The target was an ATP-binding cassette domain-containing protein from Erysipelothrix.

Target sequence: MKVEKLTKLYKNNRGIKDISFEIGEGEILAVLGVNGSGKSTLFKTITGLIRQDSGEIFATEIGYIPENRSLYKDITVKEHLELYARLHGMEFGDIELNIEYWMNYLEIGMYLNSKIMTLSKGNQQKVQILCGLIHDPQTIIMDEPLSGLDIHNMRLIKGLLRKLSKSGKSILISSHQYEEVEEVSDYILILKDGVMKKYGSLNDLKIQAGITYFIVEKEQYYDIKHLGLDYKFVEDKVYVIIHDKNTLIKVLPPLIEKRFVEKIVIDSVSLKEMVEMTYEDAY

Starting binder sequence: SEPENFLENLEIHARQGLKANRQKFNALKGILSDAEKEAYRKKDQRMIDFYKEARKRLIELEAQH

Backbone model:
Amino acid sequence: MKVEKLTKLYKNNRGIKDISFEIGEGEILAVLGVNGSGKSTLFKTITGLIRQDSGEIFATEIGYIPENRSLYKDITVKEHLELYARLHGMEFGDIELNIEYWMNYLEIGMYLNSKIMTLSKGNQQKVQILCGLIHDPQTIIMDEPLSGLDIHNMRLIKGLLRKLSKSGKSILISSHQYEEVEEVSDYILILKDGVMKKYGSLNDLKIQAGITYFIVEKEQYYDIKHLGLDYKFVEDKVYVIIHDKNTLIKVLPPLIEKRFVEKIVIDSVSLKEMVEMTYEDAY
Amino acid sequence: SEPENFLENLEIHARQGLKANRQKFNALKGILSDAEKEAYRKKDQRMIDFYKEARKRLIELEAQH
């Protein structure tokens, strides 16, 4: 999938301007930003729901999974899948094995003949995913696929994304679940006010940020606080900024000598922090 | 609302068919009409209403084009 100089502007200056990116086979791109950043306009233009002002979209078969509930409540799961199969010129028999596989994976196989209104919201979301996948699309677009999930269903959907990626699909997701997105995404696009602010592989963006932390418990900080270190508090932890290896040479001996060291954490800037920095323009 | 969200998602799926082949779009209208007739024959009011709404939306999309 490829998007070149895609522009769609409304009279109120909302929309997207000059958006360009690629998603190769087997790659996952996460589009990040607040509500009103242009994510909805981007997805509506790519799916063809709205017409762009300029730019080009190079995608073949698209599967779209919306965030909002988009199922007819008094119809069964099977009846929905039959409708969407027919919309793509397919019969249910053509998709049955693939649907059975995904329904079993998503733990909803027992609900095939159940009306949508009888399903939990989480199970309705899984059915929406199936509806977007029934025609075996090469390009898959998911709007907030990780939102509102419990831990178990979060693992299932992340596993789904990895399986689709492994099968060679090009995957575009939106999310504000930055920690979960960080685990599954190959590439990141940060949108602000309809404009690309950051774009690249997750690893390259972390390297370009150039921020590394030494993370300690609040209690452990008392052993090193006299060293005049640059730090911040996050929850019950202290994030000590590593400027160079001299920071580590200062920090490690006091911690090792005074306490049994159970866990040492050195980590790069998180995706969440990169998004916050981009929006605050303070860094 | 859920009915509006269903119709929006239906439009996205139908536009994939229209983009790929206009002949397929016309065939989709026929397929949904045949499914509605089958639902009438079976006296299944739920399926009649479901296919009727889907076909109505496809006709509206065609009129906008």

All structures and binding effects described here were computed rather than measured, so even the plausible ones remain predictions.

## Variant 1: I12K and R46W

With I12K in the binder's first helix and R46W in its second, predicted binding was weaker. Neither this variant nor the starting design had a reliable placement on the target, so contacts could not explain the difference. The starting design remained the parent sequence, the best so far and the basis for further edits.

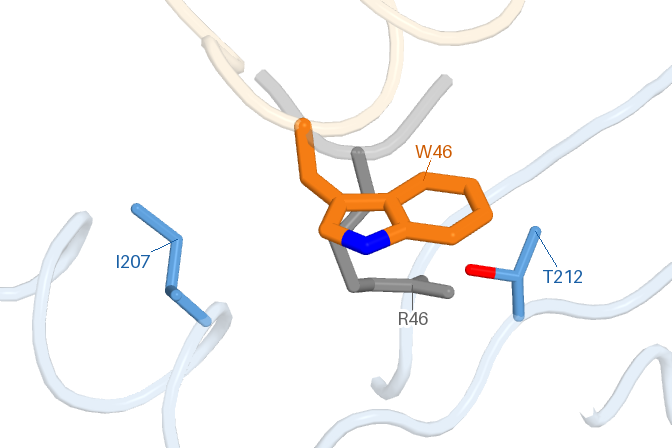
R46W near target I207 and T212, with the old binder laid onto the new pose, the old side chain gray, the new one orange and target residues blue. Here and below, any dashes link polar atoms that lie close in one sampled model; some don't hold up in repeat predictions, and the text doesn't count them.

## Variant 2: F6Y, I12F, R15H and F50Q

Three edits in helix 1, F6Y, I12F and R15H, plus F50Q in helix 2, were expected to reduce affinity. The binder again found no convincing position, leaving no contacts to interpret, and the edits were dropped.

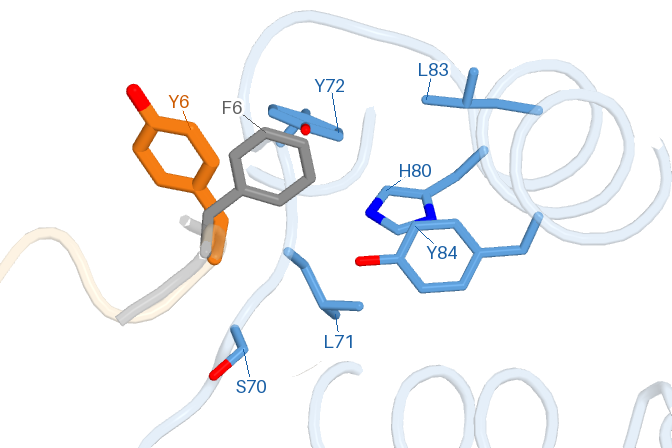
F6Y with target S70, L71, Y72, H80, L83 and Y84.

## Variant 3: R15I, F25Y, A27E and L58F

Combining R15I, F25Y and A27E in helix 1 with L58F in helix 2 was expected to enhance affinity. The binder now had a defined pose, with I15 against target G48 and F58 against target L87, while Y25 and E27 made no lasting contact.

Glycine leaves backbone exposed for a compact hydrophobic side chain to cover, and leucine is a natural partner for an aromatic ring. These matches may explain the gain, though no edit was isolated. This variant became the parent sequence.

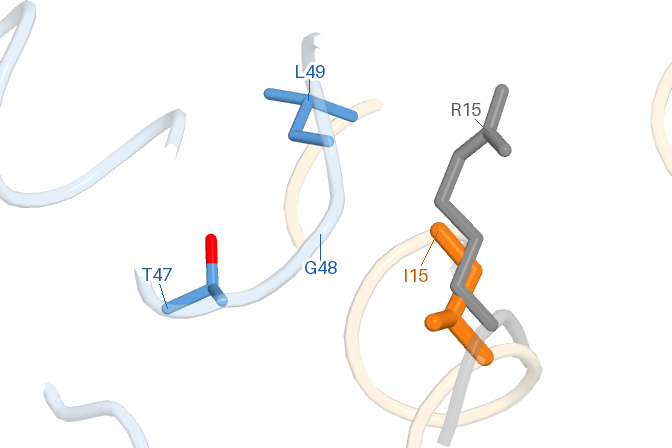
R15I with target T47, G48 and L49.

## Variant 4: N5S and Q16E

Predicted binding was much weaker with N5S and Q16E, both in helix 1. In the parent sequence, N5 lay against target S70, and Q16 hydrogen-bonded to the backbone of target T47 and I62. The variant had no dependable pose.

Glutamate resembles glutamine in shape, but it is charged and cannot donate a hydrogen bond to a backbone carbonyl. That could account for the loss, although the shorter serine may have contributed.

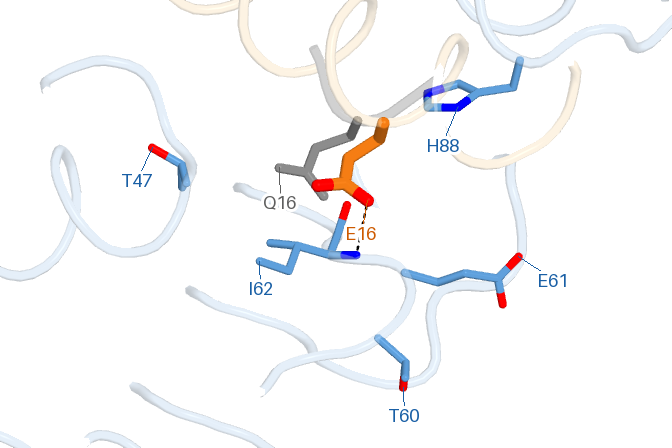
Q16E with target T47, T60, E61, I62 and H88.

## Variant 5: E2D and F58H

E2D in helix 1 and F58H in helix 2 were together expected to hurt binding. Binder E2 had formed salt bridges with target R69 and K73, whereas the shorter aspartate reached only K73. H58 lost the contact that phenylalanine had made with target L87, perhaps because its ring is smaller and more polar. New contacts from binder K24 to target G89 and binder F50 to target H80 apparently did not compensate.

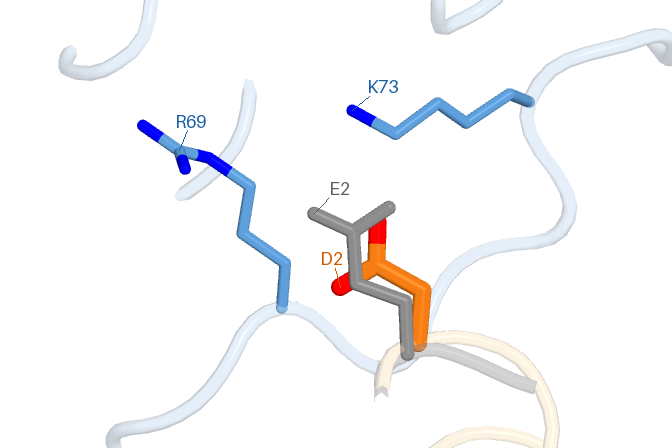
E2D with target R69 and K73.

## Variant 6: I15R and F58L

Restoring two starting residues through I15R and F58L was expected to reduce affinity. The binder no longer had a clear position, and its contacts with target G48 and L87 went with it. Since Y25 and E27 were still present, they were evidently not enough to hold the pose. At least one of I15 and F58 seemed to matter, and both stayed.

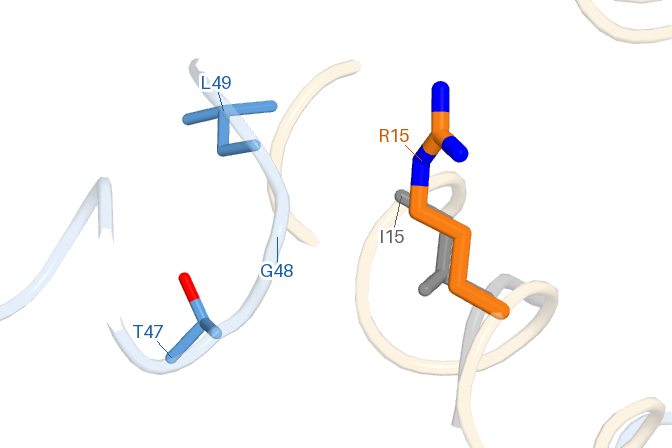
I15R with target T47, G48 and L49.

## Variant 7: E11V and Q16H

The helix 1 edits E11V and Q16H gave weaker predicted binding. Binder E11 had rested on target L49, and Q16 had bonded to the target backbone, but the variant could not be placed reliably. Valine may have been too short to reach L49, or histidine too rigid to reproduce glutamine's hydrogen bonds.

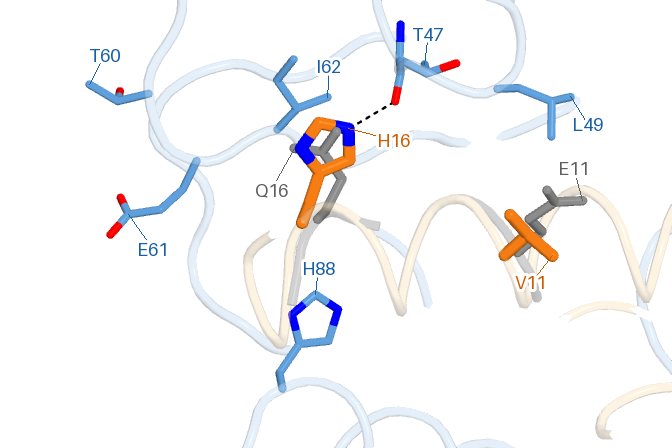
Q16H and E11V with target T47, L49, T60, E61, I62 and H88.

## Variant 8: E2K, I12L, G17L and R22Y

E2K, I12L, G17L and R22Y, all in helix 1, were expected to reduce affinity sharply. The pose became uncertain, and each edit offered a possible reason.

E2K put a positive charge where glutamate had paired with target R69 and K73. I12L reshaped a side chain nestled among target T47, L49 and Y64. G17L added bulk where glycine had only grazed target E61, L87 and H88. R22Y removed an arginine that formed a salt bridge with target E61 and bonded to the backbone of target H135.

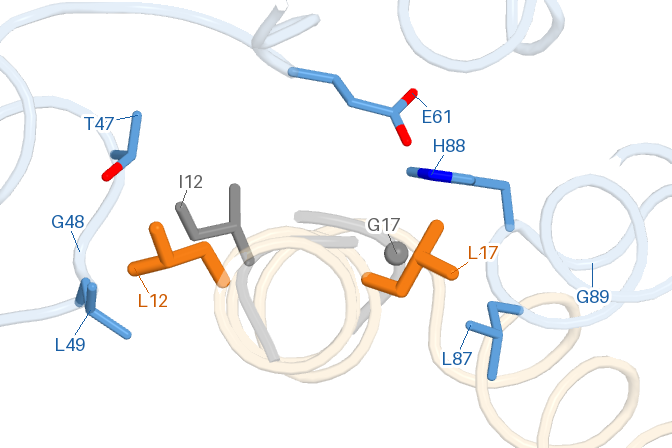
I12L and G17L with target T47, G48, L49, E61, L87, H88 and G89, the variant laid onto the earlier design's pose.

## Variant 9: E2I and E8M

Replacing two helix 1 glutamates through E2I and E8M was expected to hurt binding. I2 merely brushed target Y72, giving up the salt bridges to target R69 and K73. M8 kept contact with target L49 and added Y64, but could not pair with target K44 as glutamate had.

Binder F6 also lost target L71, and binder N9 lost target P66 and S70. Extra hydrophobic surface seemed a poor trade for charge pairing here.

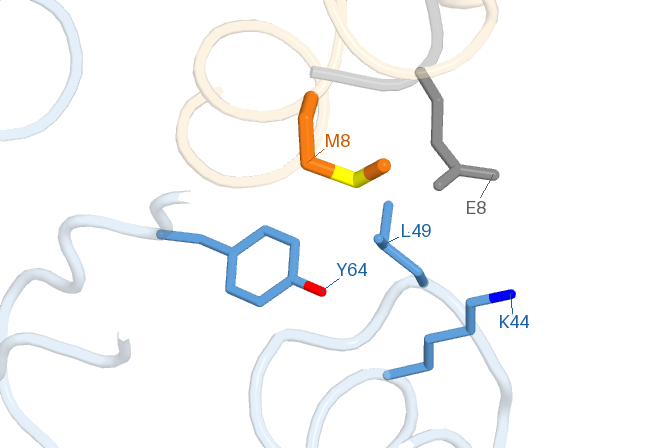
E8M with target K44, L49 and Y64.

## Variant 10: H13N, Q16N, G17H and L32Y

Predicted binding was weaker with H13N, Q16N and G17H in helix 1 and L32Y in the connecting loop. N13 kept histidine's hydrogen bond to target H88 and added one to the L87 backbone, but lost contact with target Y84. The shorter N16 bonded to target I62 but no longer to T47. H17 made no persistent contact, while Y32 engaged target L87.

The pose shifted, moving binder F6 from target S70 and L71 toward L83, Y84 and L87, and breaking binder E2's salt bridge with target R69. The new contacts apparently did not repay these losses.

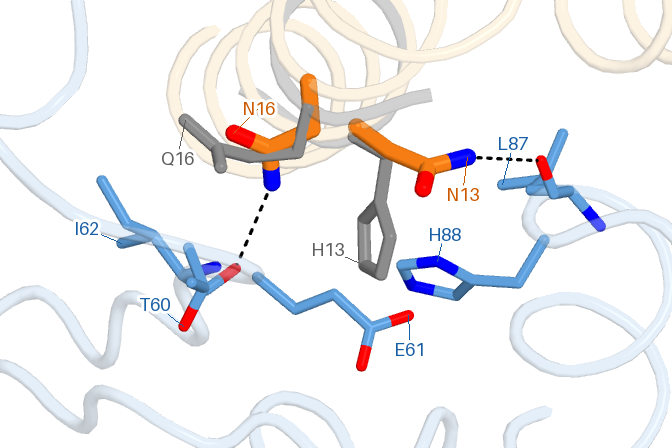
H13N and Q16N with target T60, E61, I62, L87 and H88, the old binder laid onto the new pose.

## Variant 11: N9V and F50Y

N9V in helix 1 with F50Y in helix 2 was expected to reduce affinity. Valine kept asparagine's contacts with target P66 and S70 and also reached Y64. Binder F50 had lain against target Y72 and L83, but Y50 had no stable partner. The added hydroxyl may have suited that largely hydrophobic spot poorly, though valine's share was unknown.

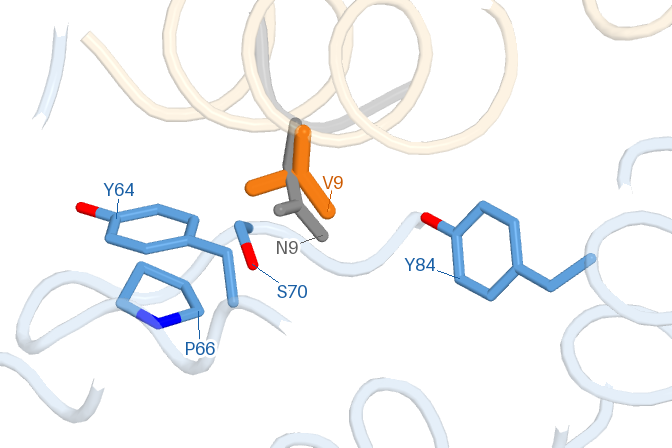
N9V with target Y64, P66, S70 and Y84.

## Variant 12: P3F and A39K

With P3F in helix 1 and A39K in helix 2, predicted binding was much stronger. Proline had made no regular contact, whereas F3 settled against target Y72, a plausible pairing of aromatic rings. Position 39 had no steady partner before or after.

The pose also shifted. Binder F6 gained target L83, binder N9 hydrogen-bonded to target Y84, and binder H13 bonded to the backbone of target Y64. Losses included binder L10's contact with target Y84 and binder Q16's bond to target I62. The gain may have reflected this broader reseating, and both edits entered the parent sequence.

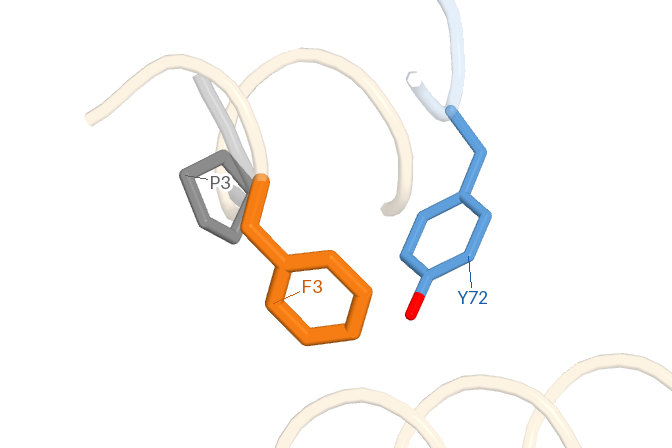
P3F with target Y72.

## Variant 13: A14G and K42R

A14G in helix 1 and K42R in helix 2 left predicted binding about the same. Glycine, like alanine, only skimmed target L87, and neither residue at position 42 engaged the target. Binder H13 picked up a contact with target L87 without evident benefit, so the parent sequence was kept.

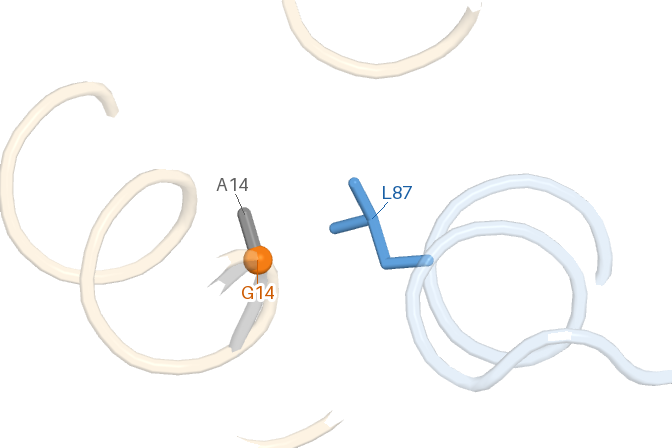
A14G with target L87.

## Variant 14: K39A and H65Q

K39A in helix 2 and H65Q at the binder's C-terminus were expected to hurt binding substantially. Glutamine lost histidine's hydrogen bond to target D74, while position 39 still had no steady contact. The pose shifted, undoing the recently gained links from binder F6, N9 and H13 to target L83, Y84 and Y64.

F3 was still present, so it did not guarantee that arrangement. H65 may have anchored the binder's end, or K39 may have acted indirectly in a way the contacts did not reveal.

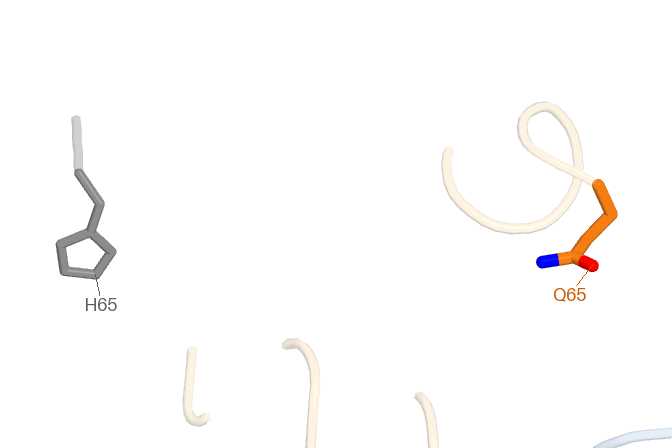
H65Q, with the old binder laid onto the new pose and no target residue close enough to draw.

## Variant 15: N5Y, H13L, K24H and K43Y

Predicted binding was far weaker with N5Y, H13L and K24H in helix 1 and K43Y in helix 2. Y5 gained a hydrogen bond to target N68, and Y43 preserved lysine's bond to the backbone of target G89.

Leucine at position 13 still touched target Y84 and H88, but could not make histidine's hydrogen bonds to H88 and the Y64 backbone. H24 lost lysine's salt bridge with target E61. These polar losses were a likely cause, though neither was tested alone.

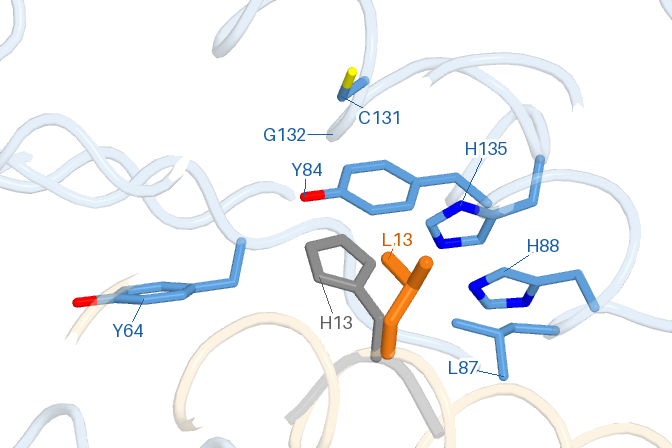
H13L with target Y64, Y84, L87, H88, C131, G132 and H135.

## What the predictions favor

Variant 12 was the best design overall, carrying P3F, R15I, F25Y, A27E, A39K and L58F. Its predicted binding was far stronger than the starting design's, and its interface was modelled with confidence.

Final binder sequence: SEFENFLENLEIHAIQGLKANRQKYNELKGILSDAEKEKYRKKDQRMIDFYKEARKRFIELEAQH

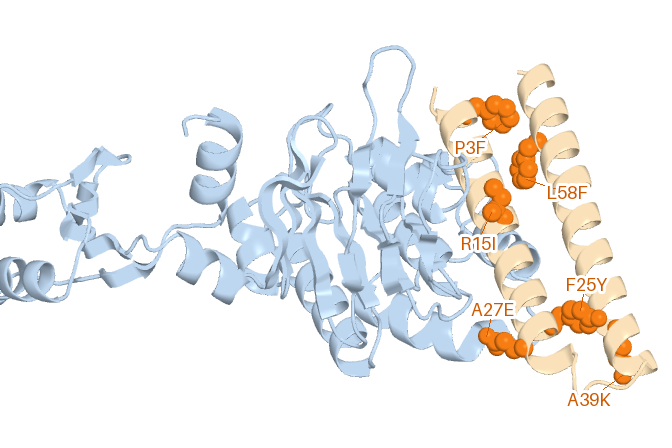
The final complex, with the target pale blue, the binder pale orange and side chains that differ from the start shown as orange spheres.

The predictions favor hydrophobic cover for two parts of this target. Binder F3, F6, L10, F50, Y51 and F58 covered the patch around target Y72, L83 and L87, while binder I12 and I15 covered the stretch from target T47 to L49.

Around these patches, they favor polar side chains with the right reach. Binder N9 bonded to target Y84, H13 to target H88 and the Y64 backbone, Q16 to the target T47 backbone, and H65 to target D74. Charges were best kept complementary, with binder K24 facing target E61 and binder E2 near target R69.

Most edits came in groups, so warnings about single positions are tentative. Still, the predictions argue against replacing H13 or Q16, making F50 or F58 more polar, adding bulk at G17, or trading the binder's salt bridges for hydrophobic contact.